# Minibinder variants against an alphaproteobacterial heme-binding protein

The target is a heme-binding protein from Alphaproteobacteria, possibly a single domain of it: MSLTIRTQAVISYATAADLVQGALSHAEDNGWAVAAVAVDPWGAVVASGRMDGVPAPILEFATDKAYTAILGKPTRDFNERMSSGKGLELGMVNRPRLCAWEGGLPVYVEGVLIGALGVSGAAGPEDAACATVAVARLQAD

The starting minibinder is: SRFNADNQRAVFILMVDGIDVVIFRGKKAEVIFASPKKKEDREKVLKLARELVEAGVKVTLVGPPEVERKLPKFFRELKEVLAKQ

A model of the two together, with the target as the first chain:
């Protein structure tokens, strides 16, 4: 019987802000208007951004996509899992923060989940591309 | 080769149900999705990786470790290709 302590790597504010800016920059380059949210491993918002003219509910969707991606998979894959026909979507009825729409991406560094990024405001695949490019850009260096 | 090491980088993002390949040419980005469940998609990813490495483009691989255990032969081949850079 002994006290044990765990340690956990967590996304920094600087990285979270860079992810948000990277997603918004990619959207701007493509003529899309989006909101992006980066969260820590517990789903708490670390940084967010909303392009001019994007309504506030879109930021909420981006937040929920980021929150859902903390489960460890892109929301695209979460959608596929929930839609598999095994009754899994029924469990979503009373989980108001889960969002199975494309645009959420977990962030891994050396196999460790350190946070997630969510993007909303364009079409689903475009939201997902913004998130993917943002994460990839930080990893390309 | 259709790739150029001077201003290009590639990142392979491996998830449980998907592989995203992002190719940067300066500021611009191309995103390619492949399903690891499909043999032709796995072969496409390996061919792409070989082309990028042959052209001298730096390729970075990221993703959770458990993905490697689900497709061990594929990941072994991919890592062998990337080791040539």
């Amino acid at each position: 019987m002994s006290l044990t302590i765990r340690t956990q790597a967590v996304i920094s504010y600087a990285t979270a802000a860079d992810l948000v800016q990277g997603a918004l920059s990619h959207a701007e380059d493509n003529g899309w208007a989006v909101a992006a949210v980066a969260v820590d491993p517990w789903g708490a918002v670390v940084a967010s951004g909303r392009m001019d003219g994007v309504p506030a509910p879109i930021l909420e969707f981006a937040t929920d996509k980021a929150y859902t991606a903390i489960l460890g998979k892109p929301t695209r894959d979460f959608n596929e899992r929930m839609s598999s026909g095994k009754g899994l979507e029924l469990g979503m009825v009373n989980r108001p923060r889960l969002c199975a729409w494309e645009g959420g991406l977990p962030v891994y560094v050396e196999g460790v989940l350190i946070g997630a990024l969510g993007v909303s405001g364009a079409a689903g695949p475009e939201d997902a591309a913004c998130a993917t490019v943002a994460v990839a850009r930080l990893q390309a260096d | 080769s259709r790739f150029n090491a001077d201003n290009q980088r590639a990142v392979f993002i491996l998830m449980v149900d998907g592989i995203d390949v992002v190719i940067f040419r300066g500021k611009k980005a191309e995103v390619i999705f492949a399903s690891p469940k499909k043999k032709e998609d796995r072969e496409k990813v390996l061919k792409l990786a070989r082309e990028l490495v042959e052209a001298g483009v730096k390729v970075t691989l990221v993703g959770p470790p458990e993905v490697e255990r689900k497709l061990p032969k594929f990941f072994r081949e991919l890592k062998e290709v990337l080791a040539k850079q």

All structures and effects on binding described here are computed predictions, not measurements.

## The binder's sheet against target residues 132–140

The V11W/V62H variant, set against the starting design, is predicted to be a far weaker binder. The two valines, on the binder's first and fourth strands, both pack against the target's Q139, and V11 also meets its A136 and A140. The variant has no reliable bound pose, perhaps because rings are too bulky here, though either mutation could be responsible.

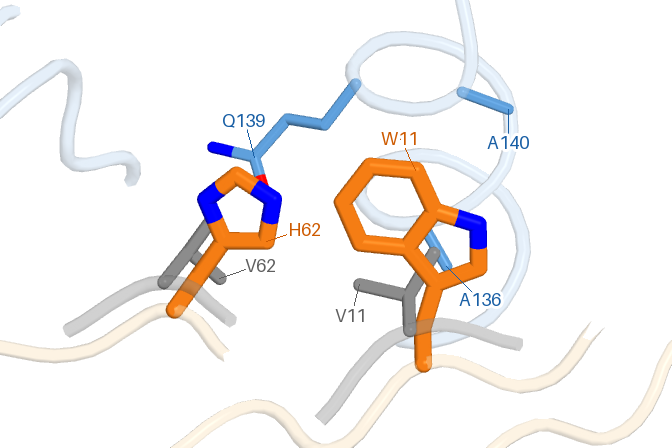
V11W/V62H beside target A136, Q139 and A140, with old side chains in gray, new ones in orange and target residues in blue. Each close-up shows one of several predicted models, with close polar atoms joined by dashes; a bond that most other predictions lack is treated as absent in the text.

Incorporating V22L is expected to reduce affinity sharply. V22, on the binder's second strand, rests on A136 in a target helix, and with leucine the complex cannot be modelled with confidence. Both side chains are hydrophobic, so the likely difficulty is leucine's extra length or its weaker preference for strands.

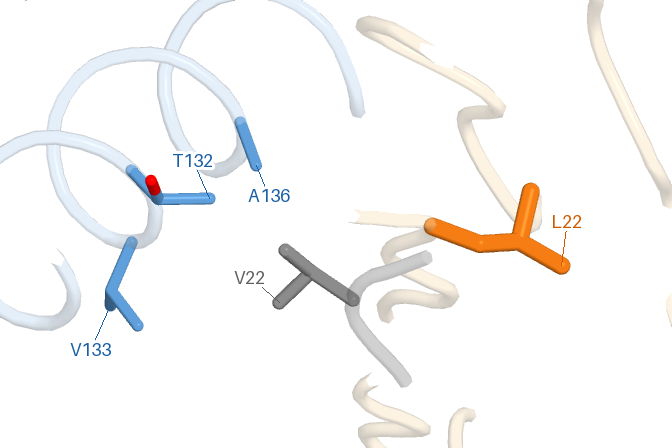
V22L laid onto the earlier design's pose, with target T132, V133 and A136.

For R9K/P65H, the prediction is an improvement, and both mutations are carried forward. On the binder's first strand, R9 only grazes the target's A140, whereas lysine packs against it. In the binder's second helix, P65 lies on target G111, while histidine finds no steady partner in this model. Binder V31 also gains packing on target T132. The sheet may sit more snugly, but neither mutation can be credited alone.

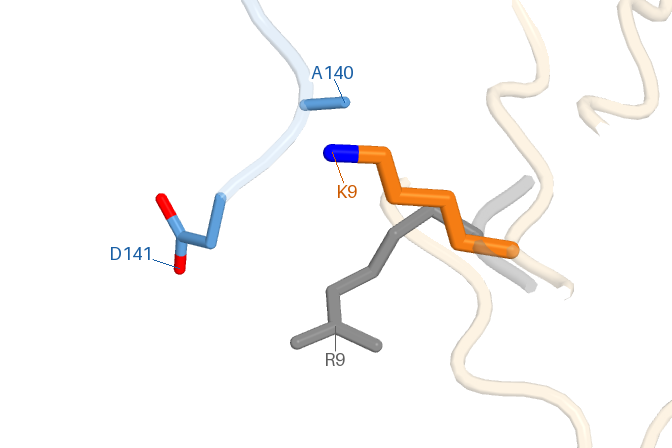
R9K beside target A140 and D141.

## The binder loop facing target P74 and D77

Predicted affinity following M15E turns out far lower than that of the best design so far. M15 reaches from the loop after the binder's first strand to the target's P74 and P106. Glutamate leaves no convincing pose, plausibly because a carboxylate is costly to bury against nonpolar proline rings.

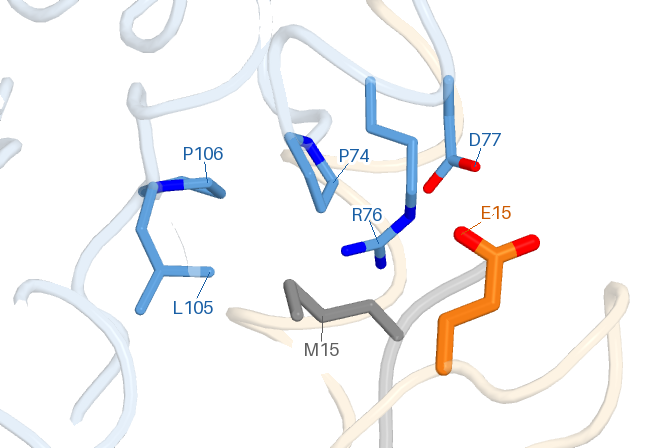
M15E laid onto the earlier design's pose, with target P74, D77 and P106.

The binder bearing D17A is predicted to stick far less well than the best design so far. D17, in the same loop, forms a salt bridge with the target's K73 and packs against its D77. Alanine keeps neither contact and the pose shifts: binder K9 leaves target A140, and binder D20 and V22 lose their packing on target T132. This suggests that the aspartate helps position the whole sheet.

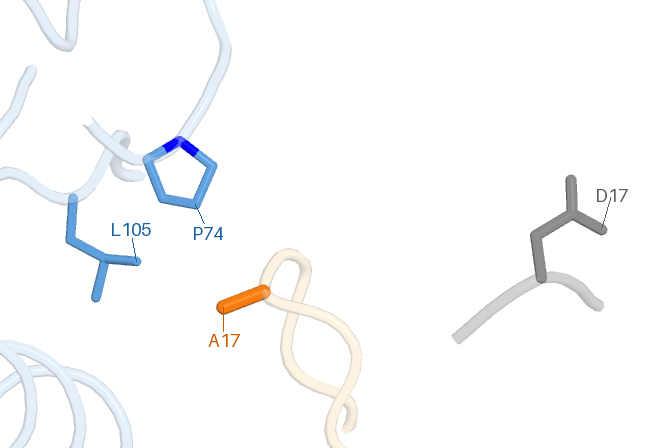
D17A with the old binder laid onto the new pose, near target P74 and L105.

## The strands and loops between target R76 and R137

For F24I/K58N, the computed verdict is strongly destabilizing for binding. F24, on the binder's second strand, packs against the target's A136 and R137, while binder loop residue K58 just brushes target D141. The variant cannot be placed reliably. Position 24 is the likelier cause, given its closer contact, but the effects are not separated.

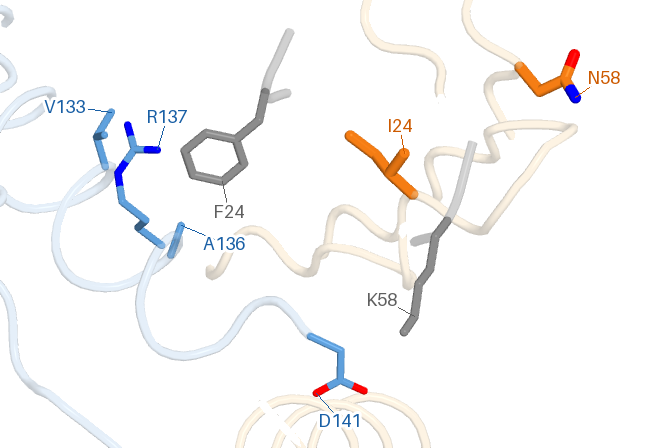
F24I/K58N laid onto the earlier design's pose, with target A136, R137 and D141.

Set against the best design so far, I13N/V22W is modelled as a much weaker binder. The binder's first-strand I13 and second-strand V22 share the target's A136, and V22 also touches target T132. No dependable pose remains. An oversized tryptophan would fit the V22L result, although asparagine also removes nonpolar surface.

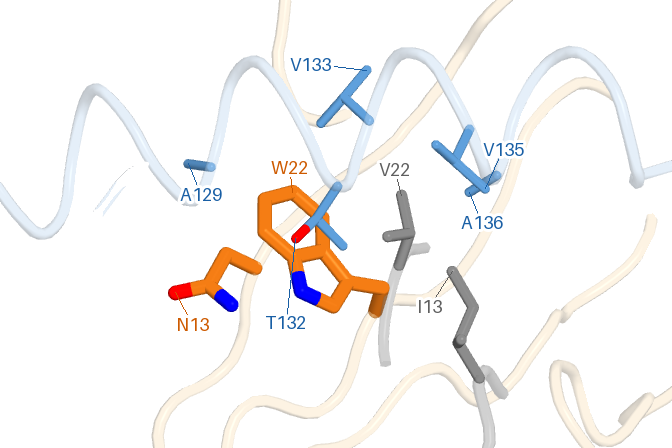
I13N/V22W laid onto the earlier design's pose, with target T132, V133, V135 and A136.

Introducing D20M is predicted to cut affinity severely. From the binder's second strand, D20 makes a salt bridge with the target's R76 and a hydrogen bond to its T132. Methionine has no carboxylate to supply these, and the binder finds no clear placement. Charge pairing appears to matter more here than added hydrophobic surface.

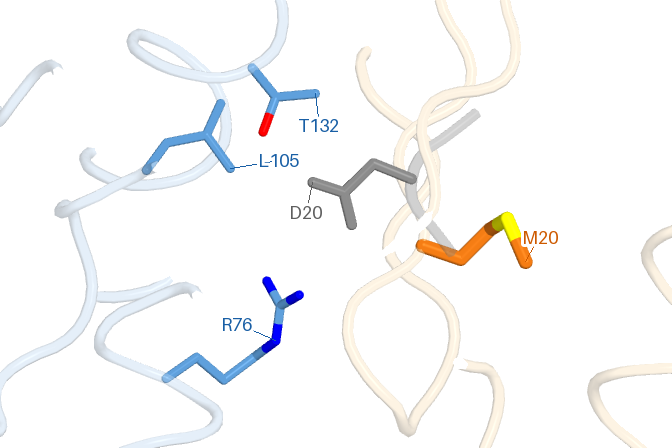
D20M laid onto the earlier design's pose, with target R76, L105 and T132.

F24I/K58A amounts to a large predicted setback. The binder again gives up the ring that lies on target A136 and R137, along with the lysine near target D141, and again has no trustworthy pose. The repeat points toward isoleucine at 24, though a need for K58 cannot be excluded.

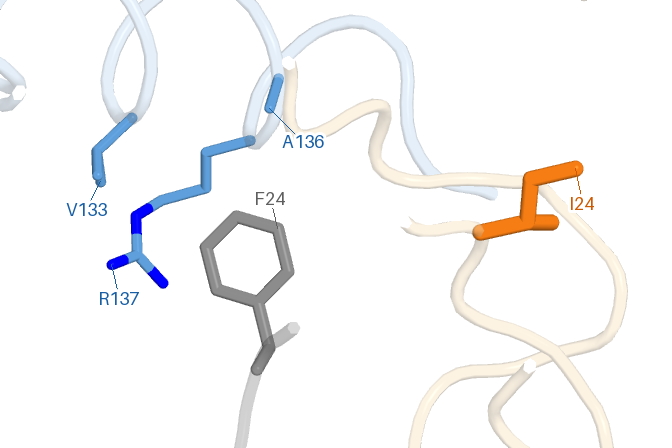
F24I laid onto the earlier design's pose, with target V133, A136 and R137.

After M15Q/K58M, computed affinity is much lower. Binder M15 packs on the target's P74 and P106, whereas K58 hardly reaches its D141, and replacing both leaves the complex unresolved. Glutamine is uncharged, so if position 15 is responsible, polarity alone may be enough to spoil the proline contact.

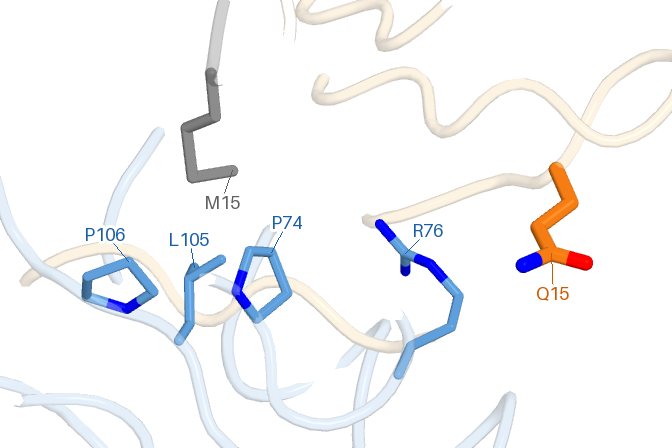
M15Q laid onto the earlier design's pose, with target P74, L105 and P106.

The binder carrying I13Y/F33N is expected to hold the target about as well as the best design so far, and is not kept. Where I13 meets only target A136, tyrosine packs on the target's L105, Y108 and V135 and hydrogen-bonds to the backbone of its P106 and Y108. On the binder's third strand, F33 covers target R76, A128 and A129, while asparagine merely skims R76.

Elsewhere, hydrogen bonds appear from binder K27 to target R137 and from binder H65 to target E110 and G111. Binder D20 loses its hydrogen bond to target T132, and binder V22 and V31 lose some packing. The gains and losses may simply cancel.

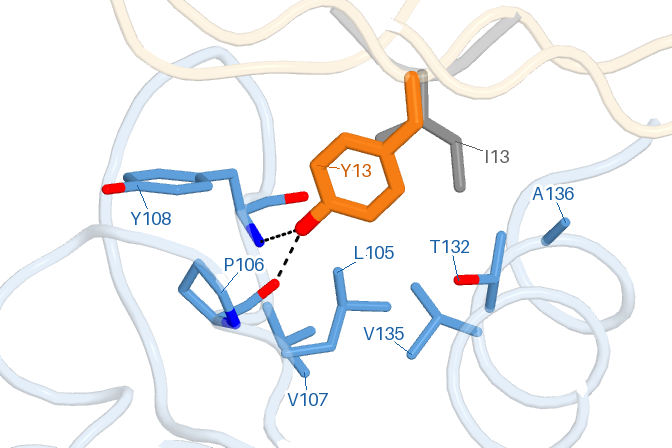
I13Y among target L105, P106, Y108, V135 and A136.

The verdict on G18S/F24V is that it stabilizes predicted binding, and both mutations join the best design so far. Binder loop residue G18 scarcely contacts the target's D77, whereas serine hydrogen-bonds to it. Valine at 24 keeps its packing on target R137, though both it and binder I13 come away from target A136. The backbones of binder G26, K27 and K28 now hydrogen-bond to that arginine. Removing the ring may let this turn close in, but the F24I variants show that a smaller residue is no guarantee, and serine may share the credit.

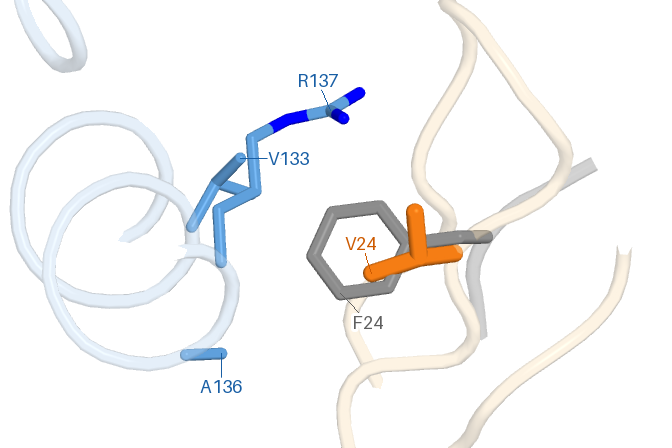
F24V beside target V133, A136 and R137.

The V22F/P64V variant is predicted to be a far weaker binder than the best design so far. Binder V22 is seated against the target's T132, V133 and A136, and binder loop residue P64 lies on target Y108. The variant yields no credible complex. Crowding at 22 would match the leucine and tryptophan results, and losing proline's rigidity could add to it.

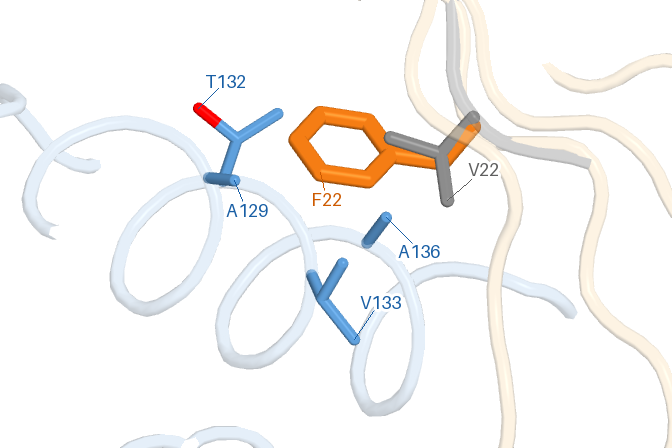
V22F laid onto the earlier design's pose, with target T132, V133 and A136.

## The loops near target D77 and Y108, and the adjoining sheet

Incorporating S18T/T60W is expected to lower affinity greatly. Threonine keeps a hydroxyl but loses serine's hydrogen bond to the target's D77, only grazing that residue and its neighbours P74 and R76. On the binder's fourth strand, tryptophan turns a marginal contact with target A140 into packing, while binder K28 loses its backbone bond to target R137. Either added bulk could be disturbing the polar contacts.

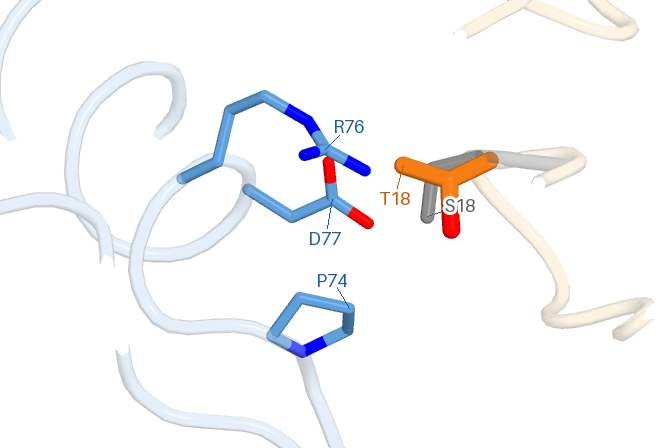
S18T beside target P74, R76 and D77.

For M15D/H65Y, the prediction is a setback. Aspartate trades methionine's packing on target P74, P106 and Y108 for a like charge near target D77. Binder H65 by now hydrogen-bonds to the backbone of target E110 and G111, whereas tyrosine makes no lasting contact. Binder D20, V22 and F33 also lose contacts with the target helix. Both mutations plausibly contribute.

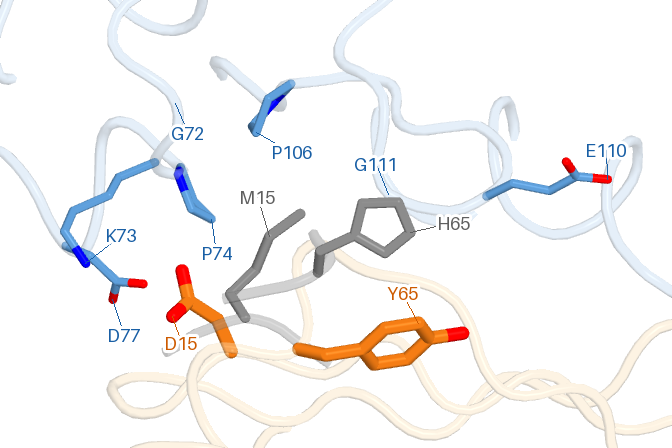
M15D/H65Y with target P74, D77, P106, E110 and G111.

Modelled affinity following D17N/S18A comes out lower. The binder loop loses both its salt bridge to the target's K73 and its hydrogen bond to the target's D77. Asparagine does remove a like charge near D77, and binder K9 gains packing on target D141, but these apparently do not compensate.

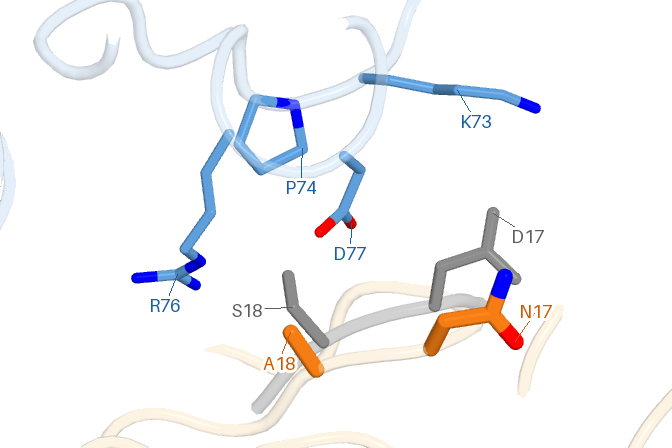
D17N/S18A beside target K73, R76 and D77.

The binder bearing G63H is predicted to stick better than the best design so far, and the mutation is kept. Glycine and histidine alike make only glancing contact with the target's Y108 and G111, so this loop position's own contacts do not explain the gain. The effect may be indirect: binder V11 gains packing on target Q139 and binder V62 on target Y108, although binder D20 loses its hydrogen bond to target T132.

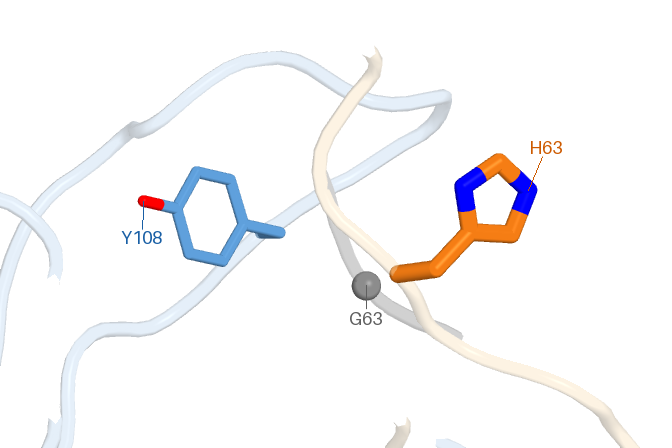
G63H beside target Y108.

For V24F/F74Y, the modelled verdict is severely destabilizing for binding. Binder V24 packs on the target's R137, while F74, in the binder's third helix, has no steady contact with the target. The variant gives no reliable pose. Phenylalanine is accommodated at 24 in earlier designs, so it may conflict with the present fit around the arginine, or tyrosine may disturb the binder's own fold.

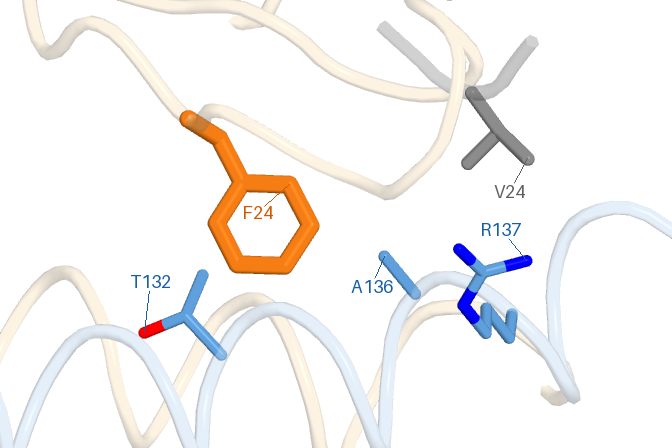
V24F laid onto the earlier design's pose, with target T132, A136 and R137.

Compared with the best design so far, V11M/V24E is computed to be a far weaker binder. Binder V11 fits against the target's A136, Q139 and A140, and V24 against its R137. Glutamate could in principle pair with that arginine, yet no convincing complex emerges. Methionine may be too long, and both mutations remove a strand-favoring valine.

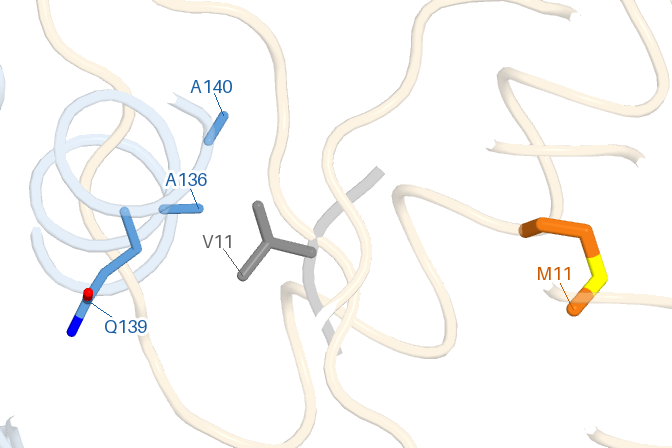
V11M laid onto the earlier design's pose, with target A136, Q139 and A140.

## The whole interface

The best design overall carries R9K/G18S/F24V/G63H/P65H. It has a confidently modelled interface and is predicted to bind far better than the start.

Its sequence is: SRFNADNQKAVFILMVDSIDVVIVRGKKAEVIFASPKKKEDREKVLKLARELVEAGVKVTLVHPHEVERKLPKFFRELKEVLAKQ

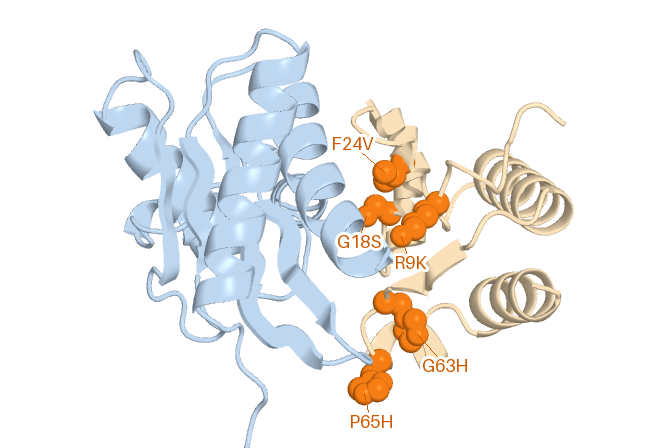
The final complex, with the target in pale blue, the binder in pale orange and side chains that differ from the start as orange spheres.

The predictions favor a sheet of compact hydrophobic side chains against the target helix spanning T132 to A140, with valine at binder positions 11, 22 and 24 and the backbone of binder residues 26–28 bonding to target R137. Every variant with a larger residue at 11 or 22 fares much worse, though only V22L isolates the effect. Isoleucine and glutamate at 24 are also suspect.

Toward the target's K73 to D77, the predictions favor nonpolar methionine at binder position 15 for target P74 and P106, aspartates at 17 and 20 for target K73 and R76, and serine at 18 for target D77. They argue against polar residues at 15 and against removing either aspartate.

At the edges, the favored binder has K9 on target A140, F33 over target R76, A128 and A129, and the V62–H63–P64–H65 stretch beside target Y108 to G111. Of the retained mutations, only G63H is shown to help on its own. Tyrosine at binder position 13 reaches the target's strand in the model, but its value with F33 intact remains untested.